# Fitting a helical minibinder to an Hpt domain

The binder covered a largely helical surface on an Hpt domain-containing protein from Helicobacter. Acidic side chains lined one end of this surface, arginines marked the other, and a mostly nonpolar patch lay between them. Nothing here was measured: all structures and effects on binding were predicted by computation.

Target sequence: MDDMREIMEDFLVEAFEMNEQLDQDLVELEHTPHDLDLLNRIFRVAHTIKGSSSFLNLDTLTHLTHNMEDVLNRARKNELQITPDVMDVVLRSVDMMKTLLVTIRNTGSDANAGLDISGIVKELQAIAQGNPEGAEASTPEATPPPRENTAQES

Starting binder, 67 residues: DDELERMLEKAEEYLEMLLRELEEGPDDEEIRRWGITQIRMVRRMIDKFREALEEERRERRRRGRRR

Co-folded model of the target and the binder:
């Protein structure tokens, strides 16, 4: 009751700070996408947010951070490359997380956010499952990501 | 009974994991600081979950499940 509200407020203070830390670290990662120490730190912060949200039964936030964590985990294991496209999805995920945190603060729940995370979760899952556009790695030739680049990248 | 007990178990397991990560993790000052902060927060949450569970059990006894 009041105890759960106090716990939730403590969580939110930390979660907003960690979310800001993720955003700052991700911007730095854009300049050094192979920095393993930075990747490990970013992964740890995401892991911490996921753990805390999980035991508070914040299912939407947990689902989002879990999928972010999977991408980051594969990146730190050298199983996927942090490309500009991957970075864009992760950064948008951090923005979405901030919106969820605001909603939780205002309403006490992430279920009534009116916020649909399904699209970004699908993007994260595709990346984590080895299905980013480079998933097939099938076309490593010189062509930049095949003409599909601008365009027709569909 | 069920939800509070489940949350308490999750928190206790999470605390044990945080303690292991603090001892075995990388010697990065910021990561250690986050770990210590999280440990303190989780311990406070565990204490509050235990209080809530005890109050629920006390209320259940008052309602006379033994009627």
């Amino acid at each position: 009751m009041d105890d759960m509200r106090e716990i939730m407020e403590d969580f939110l203070v930390e979660a907003f700070e960690m979310n800001e830390q993720l955003d700052q670290d991700l911007v730095e990662l854009e300049h050094t996408p192979h920095d393993l120490d930075l990747l490990n730190r970013i992964f740890r912060v995401a892991h911490t947010i996921k753990g805390s949200s999980s035991f508070l039964n914040l299912d939407t936030l947990t689902h989002l951070t879990h999928n972010m964590e999977d991408v980051l985990n594969r990146a730190r294991k050298n199983e996927l490359q942090i490309t500009p496209d991957v970075m864009d999805v992760v950064l948008r995920s951090v923005d979405m997380m901030k919106t969820l945190l605001v909603t939780i603060r205002n309403t006490g729940s992430d279920a009534n956010a009116g916020l649909d995370i399904s699209g970004i979760v699908k993007e994260l899952q595709a990346i984590a499952q080895g299905n980013p556009e480079g998933a097939e790695a099938s076309t490593p030739e010189a062509t930049p990501p095949p003409r599909e680049n601008t365009a027709q990248e569909s | 009974d069920d939800e509070l007990e489940r949350m308490l178990e999750k928190a206790e397991e999470y605390l044990e994991m945080l303690l292991r990560e603090l001892e075995e993790g990388p010697d990065d000052e910021e990561i250690r600081r986050w770990g210590i902060t999280q440990i303190r927060m989780v311990r406070r949450m565990i204490d509050k979950f235990r209080e809530a569970l005890e109050e629920e059990r006390r209320e259940r006894r008052r309602r006379g499940r033994r009627r």

Binder helix 1 ran from target N57 past F55 and G51 to H47 and R44. Helix 2 ran back from target R41, across M18 and F11, to the acidic D10, E6 and D3. Each design made one swap in the baseline, the best binder up to that point.

## W34Y

W34Y seemed not to matter for predicted binding, and the baseline stood. In helix 2, tryptophan had rested against target M18, whereas tyrosine met target V45. Several contacts shifted elsewhere, but either aromatic ring apparently served.

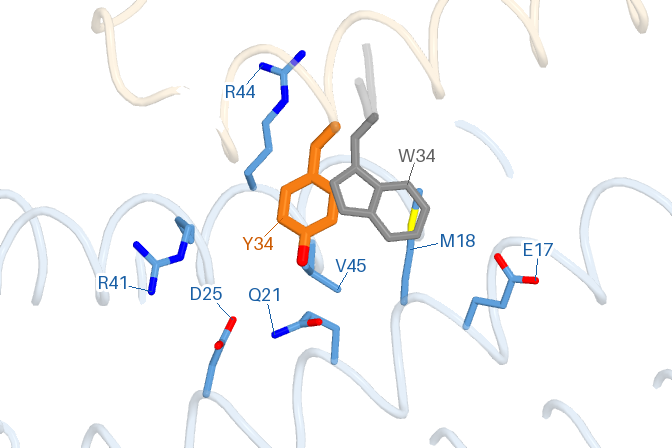
W34Y, with the old side chain in gray, the new one in orange, and target residues including M18 and V45 in blue. Each close-up shows one of several predicted models, with close polar atoms joined by dashes; the description keeps to bonds found in a majority of the models.

## Q38L

Versus the baseline, Q38L was predicted to bind about equally well and was not kept. Leucine preserved this helix 2 position's packing against target T48 but gave up the hydrogen bond to target S52, suggesting that the bond was dispensable.

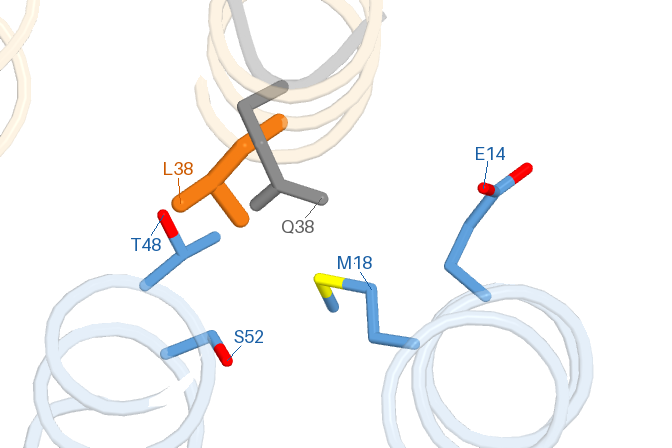
Q38L beside target E14, M18, T48 and S52.

## R44E

In the calculations, R44E left binding about unchanged, so arginine stayed. Binder R44, in helix 2, had formed salt bridges with target E6 and D10. Glutamate lost both and put a negative charge near D10. These contacts did not explain why the reversal was tolerated.

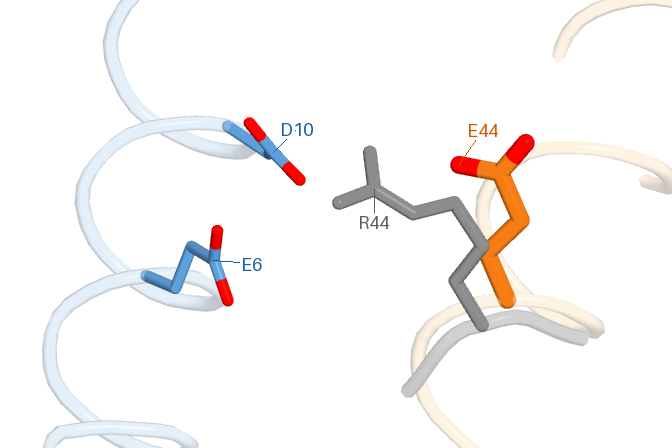
Binder R44E opposite target E6 and D10.

## R44K

The R44K variant showed essentially unchanged binding in the model and was set aside. Lysine kept the salt bridge to target D10 but not to E6. Together with the glutamate result, this implied that charge here mattered little.

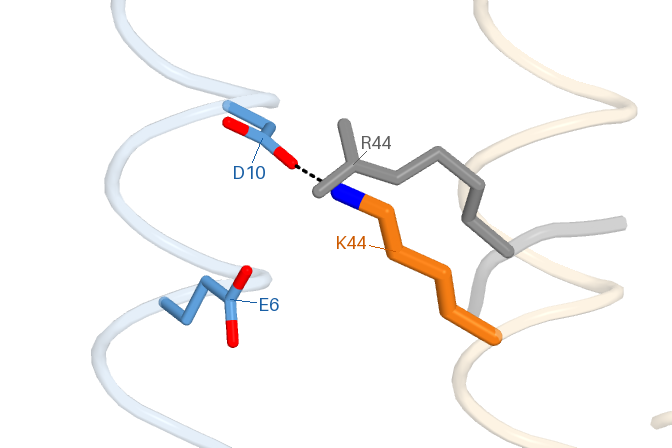
Binder R44K opposite target E6 and D10.

## E51R

E51R registered as a possible gain in predicted affinity and entered the baseline. Glutamate, late in helix 2, had sat close to the like charge of target D3. Arginine only grazed D3, so relief of repulsion was a plausible cause. Other contacts also moved: binder K48, for example, gained a salt bridge to target D10.

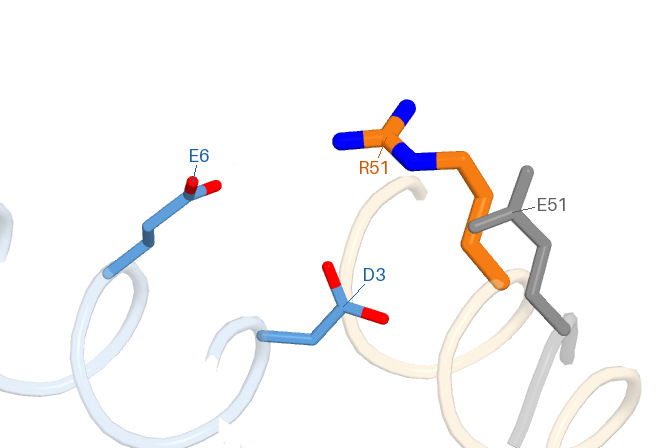
E51R near target D3 and E6.

## Y14Q

Applied to this baseline, Y14Q yielded a looser predicted binder and was dropped. Tyrosine, in helix 1, had lain against target G51 and F55 while hydrogen bonding to the backbone of target T48. Glutamine retained the packing partners but lost the bond. Because glycine has no side chain, G51 probably left room for a broad ring.

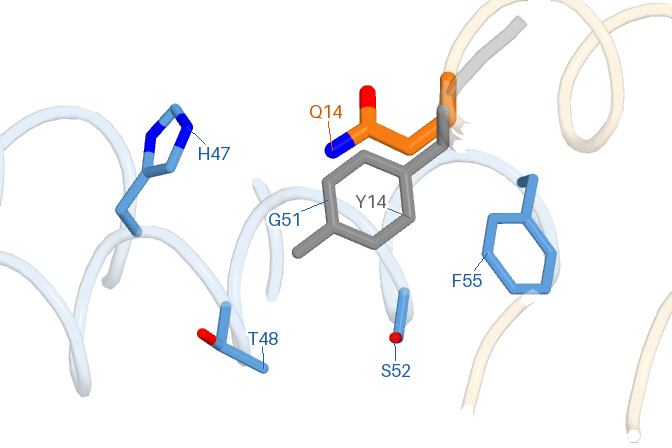
Y14Q beside target T48, G51 and F55.

## R51G

R51G seemed to hurt predicted binding, and arginine remained. Its light touch on target D3 gave way to no steady contact. Since glycine is uncharged, avoiding repulsion was probably only part of arginine's value; positive charge or better helix formation may also have counted.

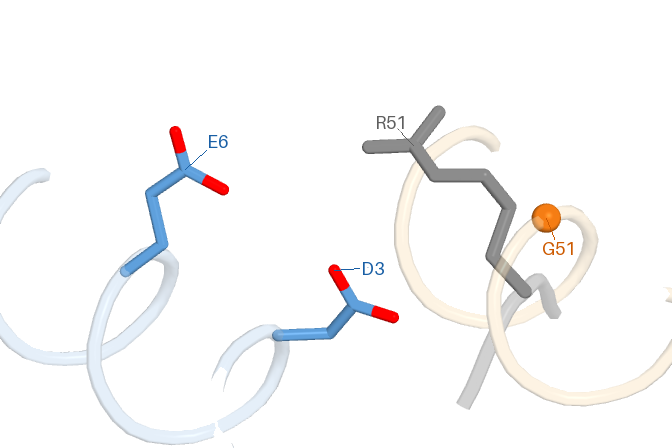
R51G near target D3 and E6.

## A52L

Compared with the baseline, A52L was predicted to bind better and was carried forward alongside E51R. Alanine, in helix 2, had touched target D3, while leucine also reached target M4. The larger side chain probably buried more nonpolar surface at this edge of the interface.

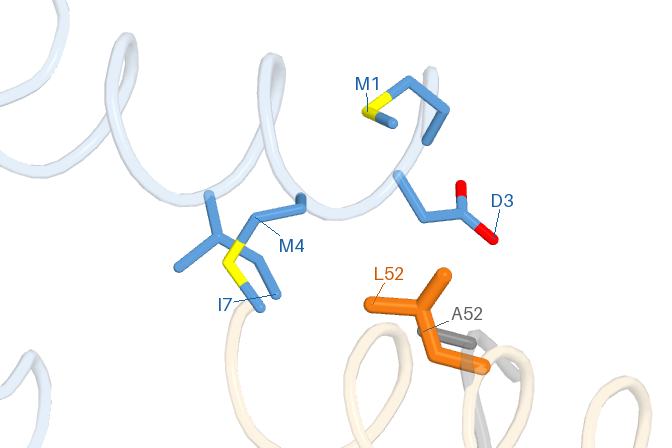
A52L among target M1, D3, M4 and I7.

## R51S

R51S was computed to weaken binding and was not retained. In the baseline containing L52, binder R51 formed a salt bridge with target D3, whereas serine made no lasting contact. As with glycine, the result suggested that a long, positive, helix-friendly residue suited this position.

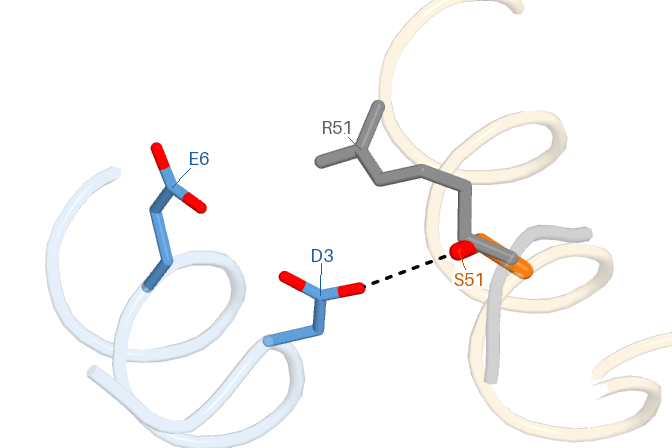
R51S near target D3 and E6.

## Y14L

The Y14L variant showed greatly reduced predicted binding, so tyrosine stayed. Leucine still met target G51 and F55 but could not hydrogen bond to the T48 backbone. Binder E21 also lost its bond to target H47. Nonpolar bulk alone appeared insufficient.

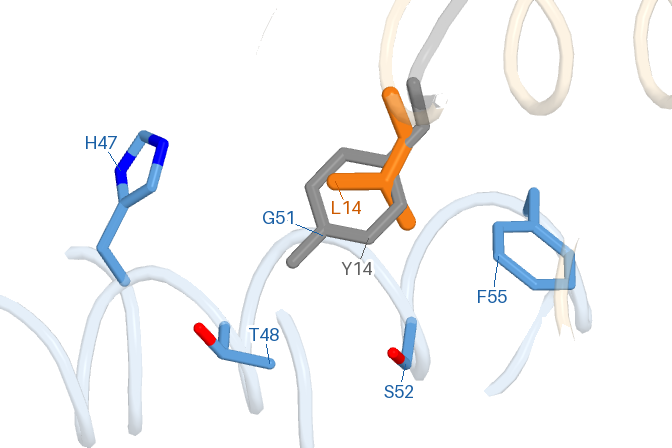
Y14L beside target H47, T48, G51 and F55.

## Y14K

Y14K pointed to a large loss of predicted affinity and was discarded. The binder could no longer be placed reliably, leaving no new contacts to interpret. A flexible, charged chain was presumably a poor substitute for the ring against target G51 and F55.

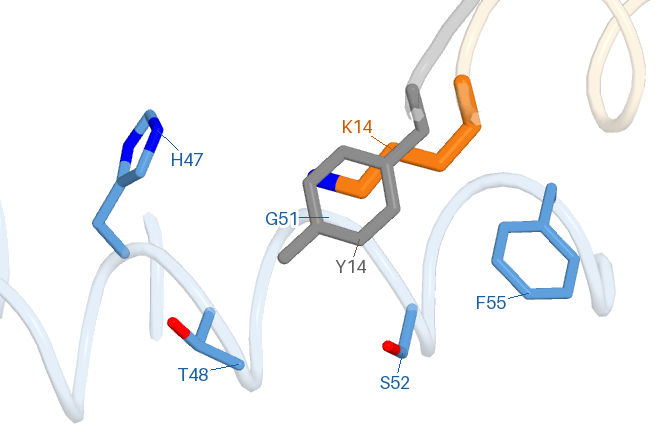
Y14K with target T48, G51 and F55.

## Q38R

Q38R yielded a binder modelled as roughly equivalent to the baseline, which stood. Glutamine by then hydrogen bonded to target E14. Arginine made a salt bridge there instead and still lay against target T48. Binder K48 meanwhile lost its bridge to target E6, which may have offset any benefit.

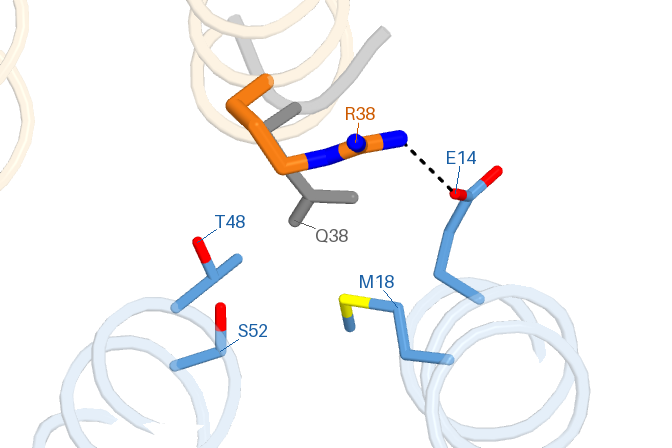
Q38R beside target E14, M18, T48 and S52.

## E21I

E21I seemed to hurt predicted binding severely and was rejected. Glutamate, in helix 1, had made a salt bridge with target R44 and a hydrogen bond with target H47. Isoleucine could make neither and merely brushed H47, apparently a poor match for this polar spot.

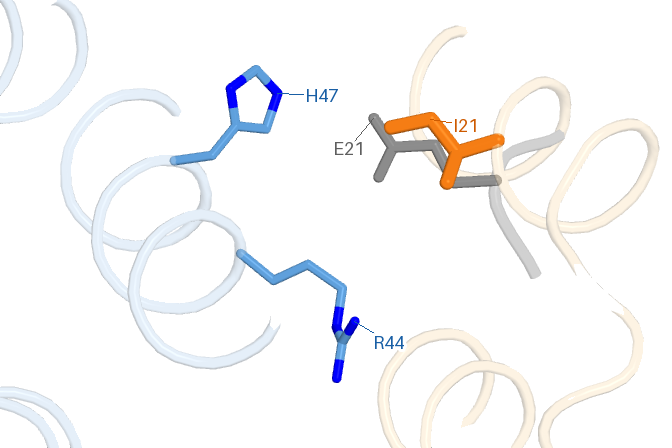
E21I facing target R44 and H47.

## M7L

Against the baseline, M7L was predicted to bind far worse, so methionine remained. Binder M7, in helix 1, had nestled against target M4 and L56. With leucine, no dependable placement of the binder emerged. Its branched shape may have fitted poorly, but there were no contacts to confirm this.

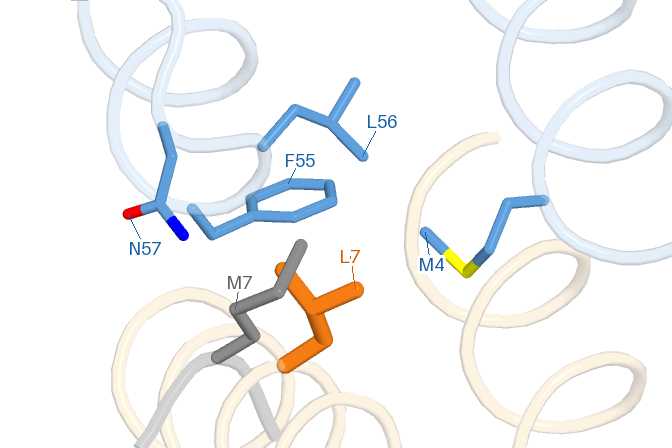
M7L with target M4, F55, L56 and N57.

## M7A

The calculations indicated that M7A weakened binding greatly, and it was dropped. Alanine lost the packing against target M4 and L56 and only skimmed F55. Binder L52 also lost contact with M4. Both swaps at position 7 suggested a need for methionine's long, flexible reach.

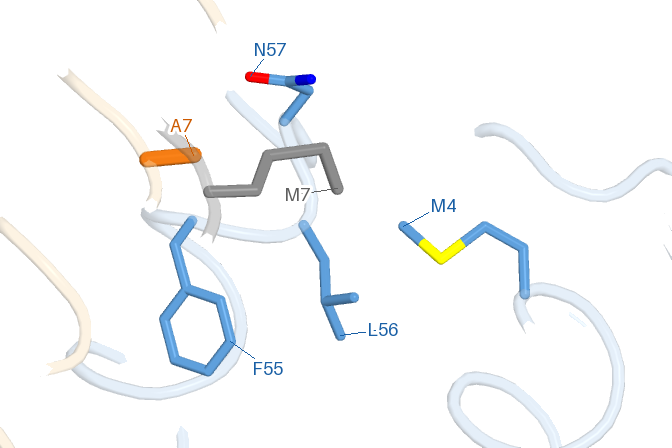
M7A with target M4, F55, L56 and N57.

## A11L

The A11L variant showed sharply reduced binding in the model and was not kept. Alanine, in helix 1, had sat directly against target F55. With leucine, the arrangement of the complex became uncertain, so crowding was a reasonable but unconfirmed explanation.

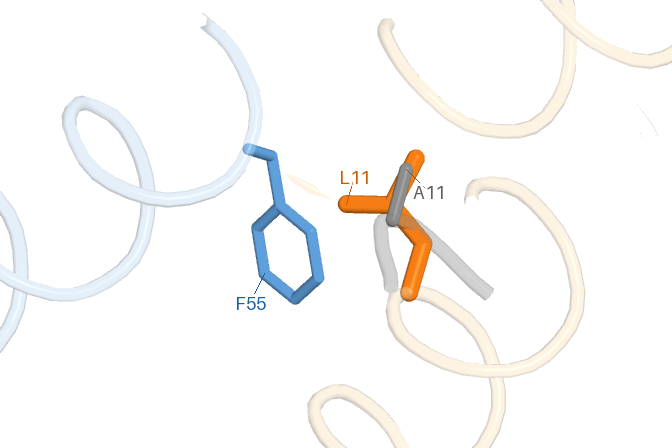
A11L with target F55.

## E21Q

E21Q registered as a possible loss of predicted affinity, and glutamate stayed. Glutamine, similar in size but neutral, preserved the hydrogen bond to target H47 and lost the salt bridge to target R44. The penalty was smaller than with isoleucine, suggesting that both interactions contributed.

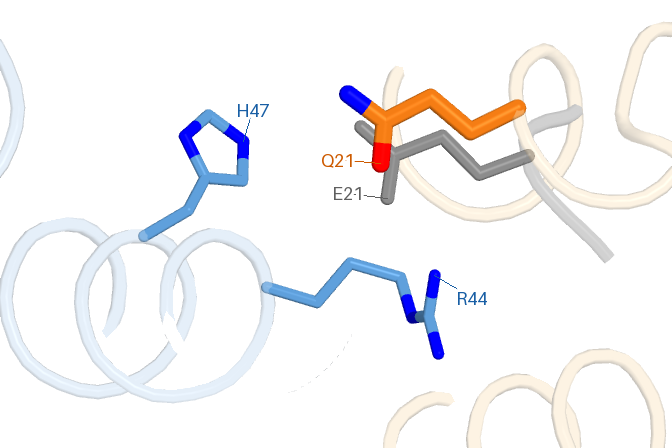
E21Q facing target R44 and H47.

## M45A

Applied to the baseline, M45A yielded a much tighter predicted binder and was adopted. Methionine, in helix 2, had pressed against target I7, D10, F11 and F55; alanine kept only I7 and F55. Binder Q38 regained its hydrogen bond to target S52, and binder M41 traded contact with target E14 for D10. The smaller side chain may have let the helix settle more comfortably, although the contacts alone did not explain so large a gain.

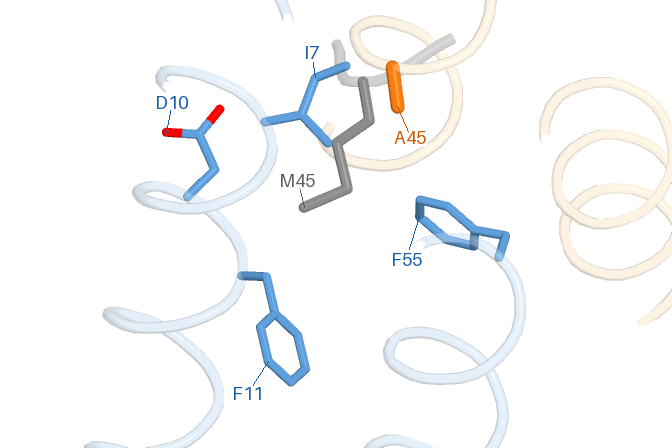
M45A among target I7, D10, F11 and F55.

## E51R, A52L and M45A together

The best design overall carried these three helix 2 swaps. It was predicted to bind far better than the starting binder, and its interface was modelled with confidence.

Final binder: DDELERMLEKAEEYLEMLLRELEEGPDDEEIRRWGITQIRMVRRAIDKFRRLLEEERRERRRRGRRR

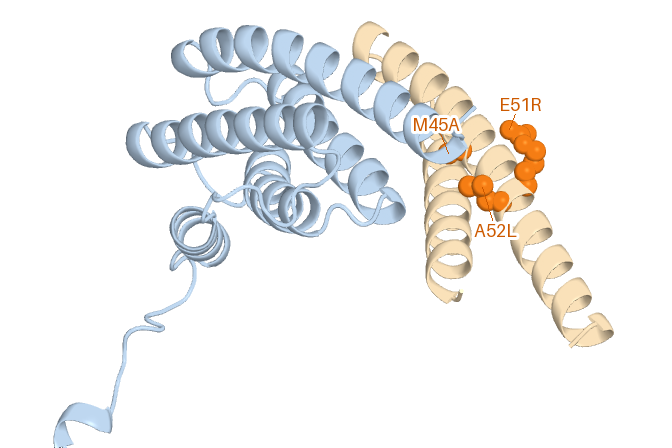
The whole final complex, with the target in pale blue, the binder in pale orange, and the side chains changed by E51R, A52L and M45A as orange spheres.

## What the target asked of a binder

The predictions favored a close fit around target F55, carried largely by helix 1. This meant a long, flexible methionine at binder position 7, a small alanine at 11, and a tyrosine at 14 that covered target G51 and bonded to the T48 backbone. Glutamate at binder position 21 complemented target R44 and H47.

On helix 2, they favored a small residue at 45 against target I7 and F55, arginine at 51 opposite target D3, and a larger nonpolar residue such as leucine at 52. Binder positions 34, 38 and 44 tolerated the swaps tried without improving.

The choices predicted to be worth avoiding in the binder were shortening or branching at 7, bulk at 11 or 45, loss of the tyrosine at 14, loss of the negative charge at 21, and an acidic or very small residue at 51.